The target is a bacterial HPr domain-containing protein.

Target sequence: MRKPSTKYCAKKTKSFKIVNNSGLHARAAAEFVKVAKKFPADIAVKKGALSVNGKSILAVLMLGAENGDTIEIEATGPKAEEALKHLEELIQAGFHE

Starting nanobody, numbered sequentially along the chain: DVQLVESGGGVVQPGGSLRLSCVASGYINSNFSFGWYRQAPGKEREKVAHIYSDGLPYYADSAKGRFTISRDESKNTVYLQMNSLRPEDTAAYYCRAYSLDLSETYWGQGTLVTVSS

The predicted pose of the binder on its target:
């Protein structure tokens, strides 16, 4: 029996509070997607019941995350932990705004 | 606990160079990111540069091509090399650290850079 590698299928999840005034809109969303695309892992971004593709600018914008909201990021696959670390640093830097 | 101490500020003529240092002490490891911010008189504090925990840099438009952020983990020190300085670079420069492990932010007290003839 050959099952998918657990390292390859690894799922890492972490929640973050949005700290920049503009929230996850415009330039912040563009910067988020730019960083997310650097990693091979699948990236999902969740707010409440809504889950969107973190590598799609339109999907991220539709999430509607604002200052003070909490989002959950789920990274699955290769380099998922590195992706989460990089996205955490970006978010906590206020999306460099 | 983490403490950040900036140094290397001073007075320099336009076109000159300075290297700022931010020495971090306390519980420091590879799971930190760092940034340089500046605040000119009468202006809001703005980001200048950031270095991710994996060593990748980010630069604000005002810094691109002139400033370089780097980290020497053996000395727990983050640098900002500032070249081709202009009068509009005059500001107090602050070091910021973020701990991935603790989800906490730390600030230094700043170092003053003055660019004038």

All structures and binding effects described here are computed, and none has been measured.

It would seem that S33R leaves the nanobody's predicted affinity much lower. Ser33, in CDR1, rests against Glu89 on a target helix. Arginine might be expected to pair with that glutamate, but the variant cannot be placed reliably on the target, which suggests too little room for a long side chain. The starting design remains the running best.

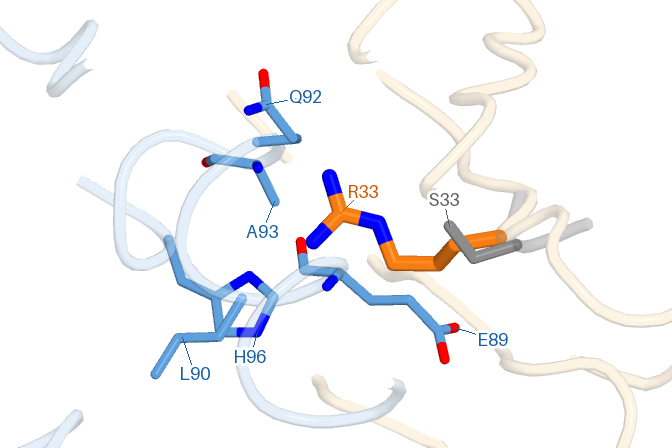
S33R laid onto the earlier pose near target Glu89, Gln92 and Ala93, with the old side chain gray, the new one orange and target residues blue. The close-ups each come from a single predicted structure, whose polar contacts are dashed; only those that persist from model to model count as bonds in the text.

On a quick pass, Y52F with S53G seems to hurt modeled binding badly. In CDR2, Tyr52 lies against the target's His86, Glu89 and Leu90 and hydrogen-bonds to its His96, while Ser53 bonds to Glu89 through both backbone and side chain. Both hydroxyls disappear and no dependable binding mode emerges, but the two mutations' effects cannot be separated here.

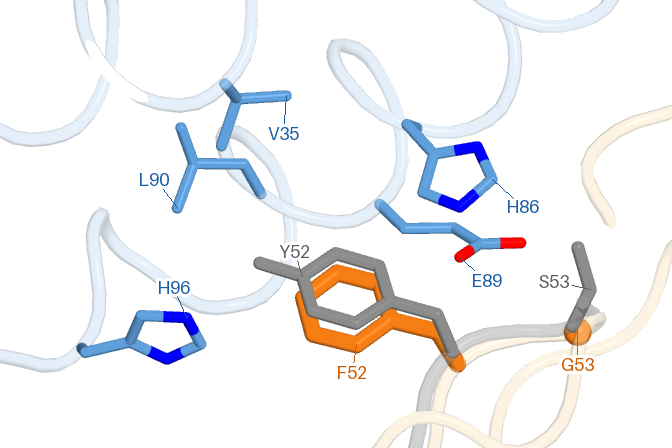
Y52F and S53G beside target His86, Glu89, Leu90 and His96.

The next design models S53Y, which appears to impair binding. Tyrosine keeps a hydroxyl but carries it much farther from the backbone, probably too far to reproduce serine's close grip on the target's Glu89. The variant's position on the target is uncertain, and Ser53 stays.

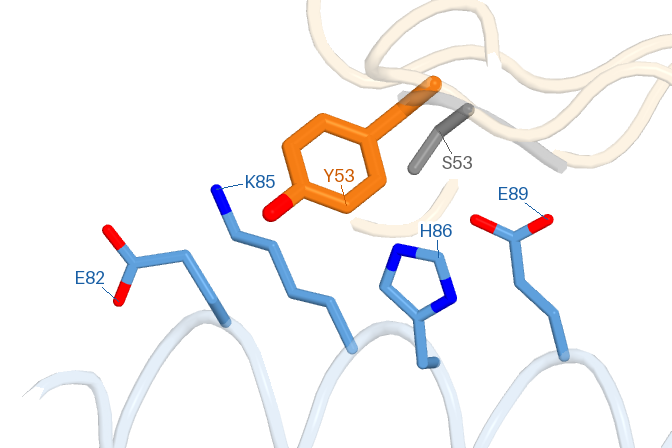
S53Y near target Lys85, His86 and Glu89.

Benchmarked against the running best, the Y52R variant ranks far lower for predicted binding. A flexible, charged chain replaces the ring that lies across the target's His86, Glu89 and Leu90. No convincing complex results, so the nearby glutamate apparently cannot compensate for the loss of tyrosine's fit.

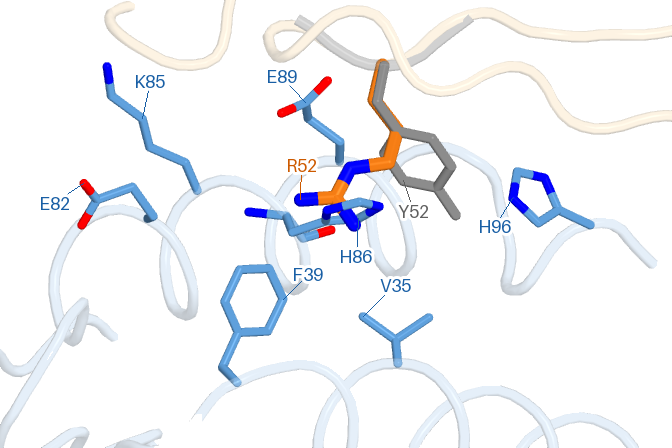
Y52R laid onto the earlier pose near target His86, Glu89 and His96.

The L56W variant shows improved binding in the model. Leu56, in CDR2, touches the target's His86, and tryptophan keeps that contact while reaching Lys38 on a neighboring helix. Its broad ring plausibly covers more surface, including the hydrocarbon stem of the lysine. This design becomes the running best.

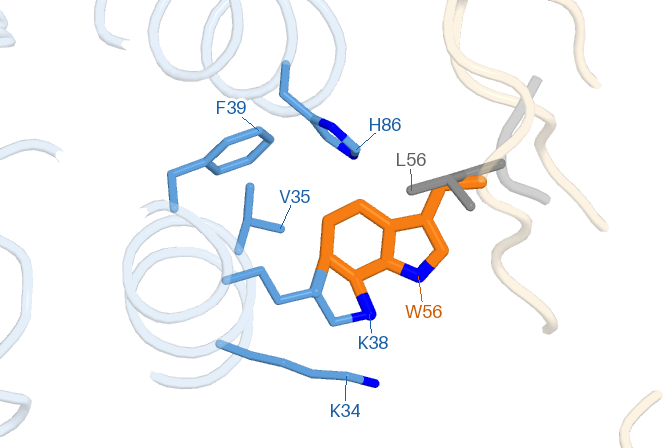
L56W beside target Val35, Lys38 and His86.

Y58F would seem to leave predicted affinity about where it was. Either ring at this CDR2 position sits against the target's Glu31 and His96, so the hydroxyl appears to add little. The running best keeps Tyr58.

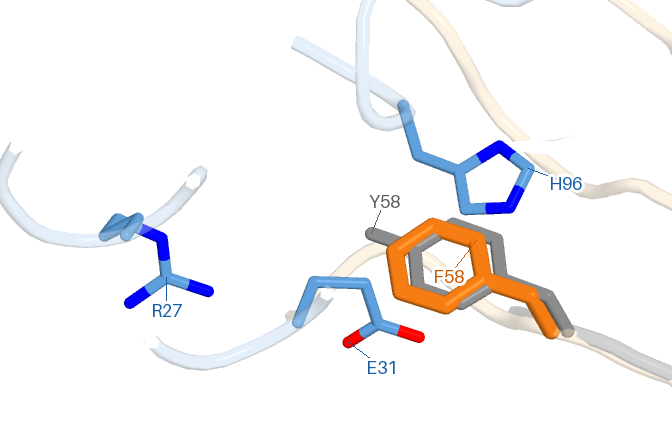
Y58F beside target Glu31 and His96.

At first look, S33L with S103L seems to hurt predicted binding severely. Ser33 adjoins the target's Glu89, while Ser103, in CDR3, only grazes Glu88, and with the leucines the model finds no trustworthy placement. Crowding at position 33 would fit the arginine result, but either mutation could be responsible.

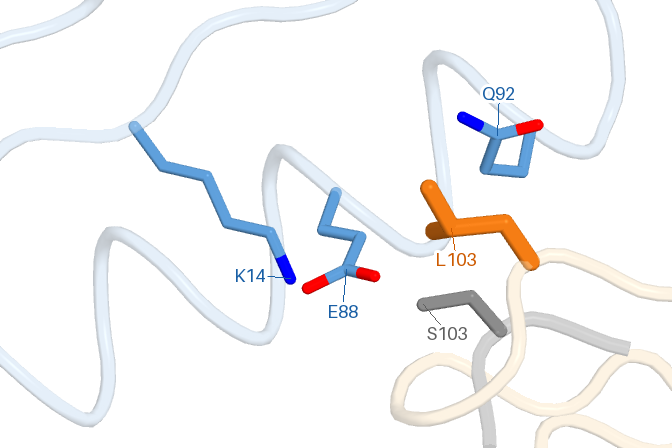
S103L laid onto the earlier pose near target Lys14, Glu88 and Gln92.

Modeled together, S53E and R96K appear to impair binding greatly, leaving the arrangement of the complex unresolved. Glutamate at position 53 would face the target's Glu89 with a like charge where serine offered hydrogen bonds. In CDR3, lysine may not reproduce the bond from the nanobody's Arg96 to the backbone of target Gln92. Neither effect is isolated.

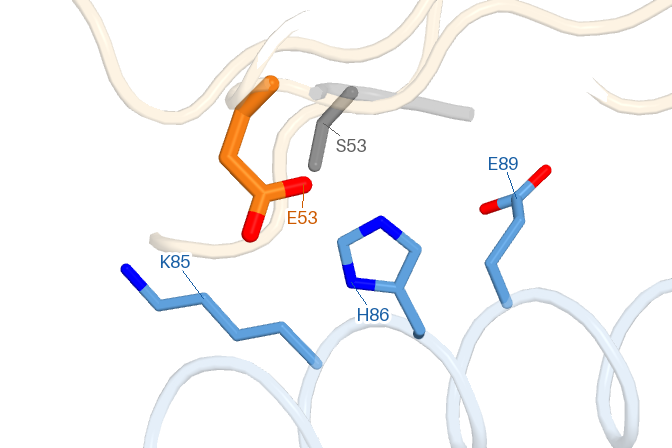
S53E near target Lys85, His86 and Glu89.

Set against the running best, Y52W ranks far lower for predicted binding and has no well-defined docking position. Tryptophan is still aromatic, but it is wider than tyrosine and lacks the hydroxyl that can bond to the target's His96. The space beside target His86, Glu89 and Leu90 seems to suit a single ring.

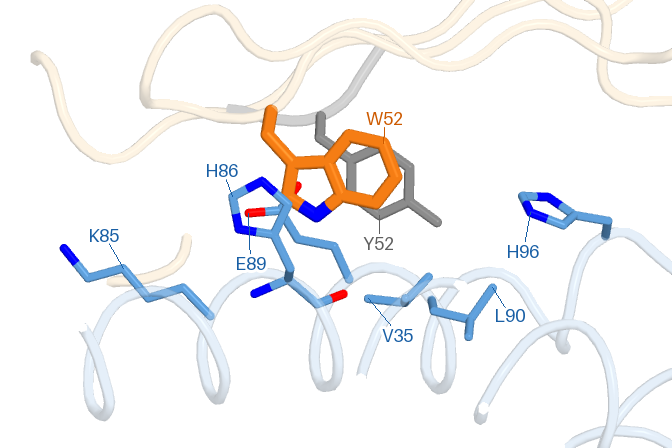
Y52W among target His86, Glu89, Leu90 and His96.

The S103E variant shows stronger computed binding. Where serine only brushed the target's Glu88, glutamate forms a salt bridge with Lys14 on a target strand. It also brings a negative charge close to Glu88, but the attraction apparently outweighs that repulsion. S103E joins L56W in the running best.

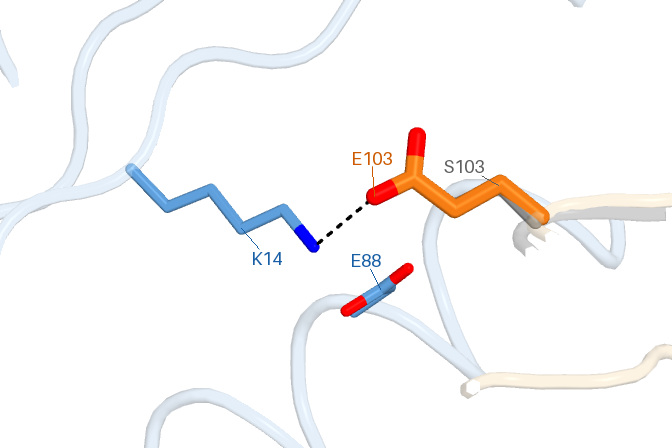
S103E beside target Lys14 and Glu88.

It would seem that Y52F, now on its own, lowers predicted affinity. Phenylalanine preserves the ring contacts with target His86, Glu89, Leu90 and His96 but loses the hydrogen bond to His96. The nanobody's framework Lys47 gains a bond to the backbone of target Ala93, seemingly too little to compensate. The ring appears to hold the complex in place and the hydroxyl to strengthen it, so Tyr52 stays.

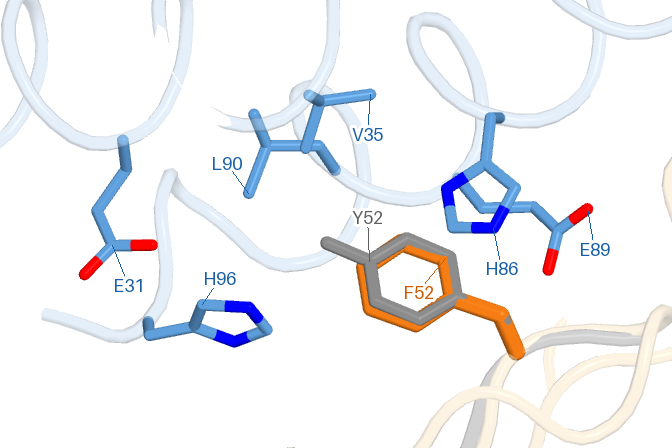
Y52F among target His86, Glu89, Leu90 and His96.

A quick assessment of S53P predicts much weaker binding, with no settled orientation on the target. Proline has neither a hydroxyl nor a backbone NH to donate to the target's Glu89, and it may also distort CDR2. As with the other replacements tried here, losing serine's compact hydrogen bonding is a likely cost.

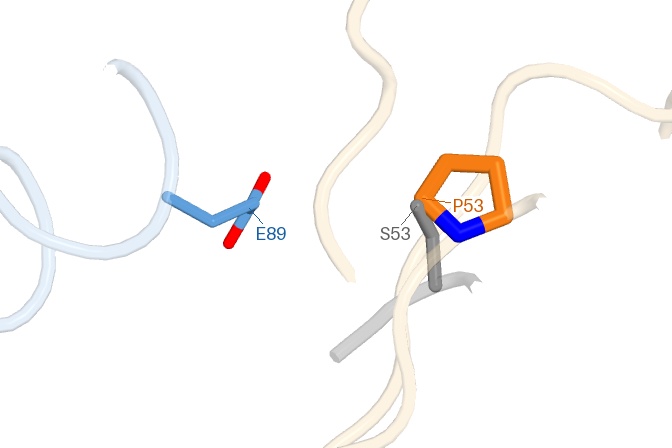
S53P beside target Glu89.

What is modeled next is Y58F with R96S, and the pair appears to enhance binding. Phe58 still meets the target's Glu31 and His96. The nanobody's Ser96 gives up arginine's bond to the backbone of target Gln92 and makes no lasting contact, while Tyr52 loses its packing against target His96.

These contacts do not explain the gain. The earlier neutral result for Y58F hints at R96S, but that comparison lacked Glu103, and R96S is never tested alone. Both mutations enter the running best.

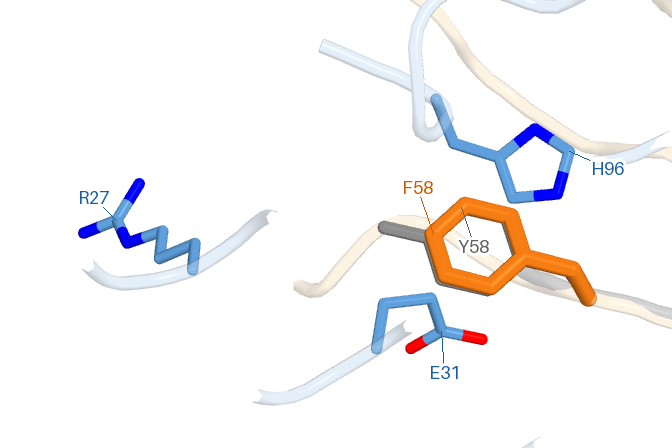
Y58F beside target Glu31 and His96.

Compared with the running best, H50Q ranks far lower for predicted binding. His50, in CDR2, lies against His96 in a target loop. Glutamine keeps that contact and adds a hydrogen bond, and Tyr52 regains its packing against the same residue, so the contacts do not account for the drop. The histidine ring may provide a fit, or a support for neighboring side chains, that an amide cannot.

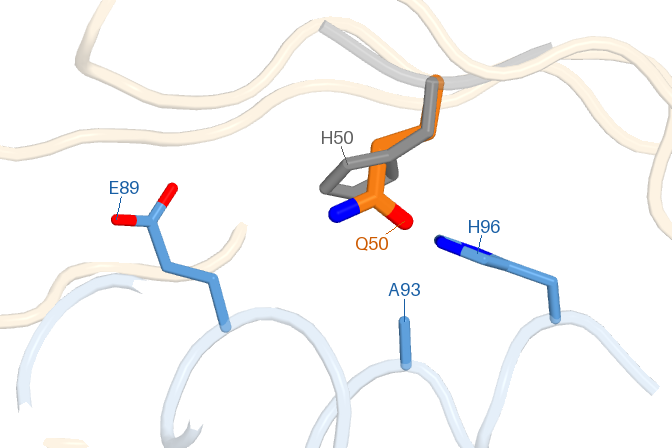
H50Q near target Glu89, Ala93 and His96.

The E103D variant shows reduced binding in the prediction. Aspartate, shorter by one methylene, loses the salt bridge to the target's Lys14 yet remains close to Glu88. It apparently keeps the repulsion without the attraction, so reach matters as well as charge. Glu103 stays.

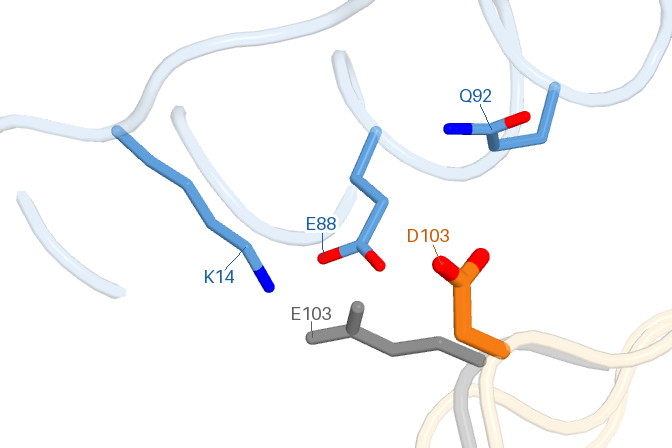
E103D near target Lys14 and Glu88.

L100D would seem to leave predicted affinity far lower. Leu100, in CDR3, nestles against the target's Lys85, Glu88 and Glu89, probably along their hydrocarbon stems. Aspartate would remove that nonpolar cover and put a negative charge beside the glutamates, and the model cannot seat the variant with any certainty.

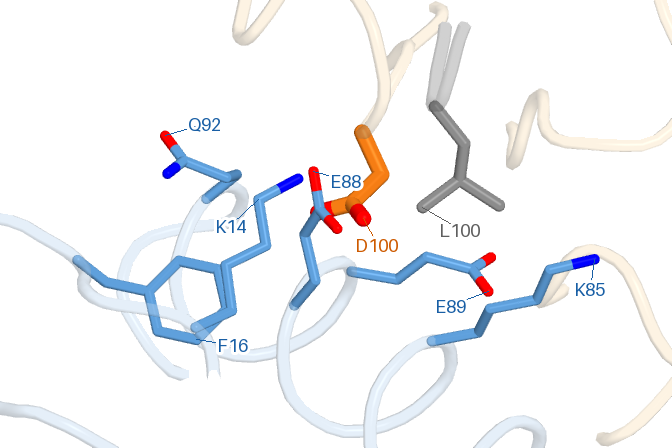
L100D laid onto the earlier pose near target Lys85, Glu88 and Glu89.

The best design overall carries L56W, Y58F, R96S and S103E. It is predicted to bind far better than the starting nanobody, and its interface is modeled with confidence.

Final sequence: DVQLVESGGGVVQPGGSLRLSCVASGYINSNFSFGWYRQAPGKEREKVAHIYSDGWPFYADSAKGRFTISRDESKNTVYLQMNSLRPEDTAAYYCSAYSLDLEETYWGQGTLVTVSS

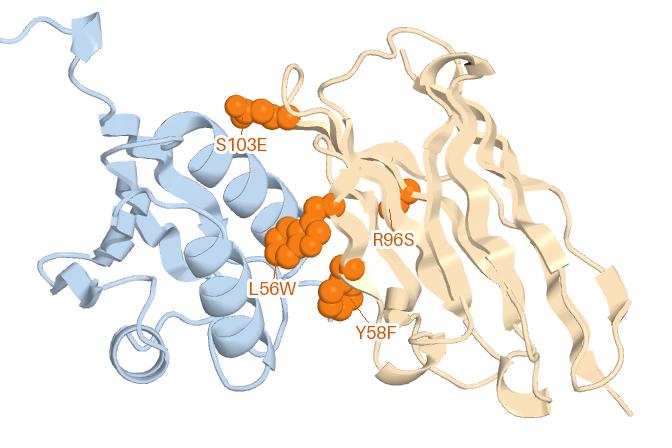
The final complex, with the target pale blue, the nanobody pale orange and the side chains that differ from the start as orange spheres.

The predictions favor a binder that fits closely along the target helix running from Lys85 to Ala93 and holds the loop residue His96. At the center, the nanobody needs tyrosine at position 52 for both ring and hydroxyl, serine at 53 to hydrogen-bond to target Glu89, and probably a small residue at 33. Histidine is preferred to glutamine at 50, and nonpolar leucine to aspartate at 100. The nanobody's Asn31, Lys47, Asp54 and Tyr98 add polar contacts with target Lys85, His96, Lys38 and His86, and Glu88 respectively, though their importance is untested.

Toward the edges, the predictions favor a large aromatic at position 56, covering target Val35, Lys38 and His86, and an acid at 103 long enough to reach target Lys14. Position 58 accepts either tyrosine or phenylalanine, and arginine at 96 is dispensable, at least alongside Phe58. The changes to avoid are added bulk at 33, 52 or 53, proline at 53, and a negative charge near target Glu88 or Glu89 that has no positive partner within reach.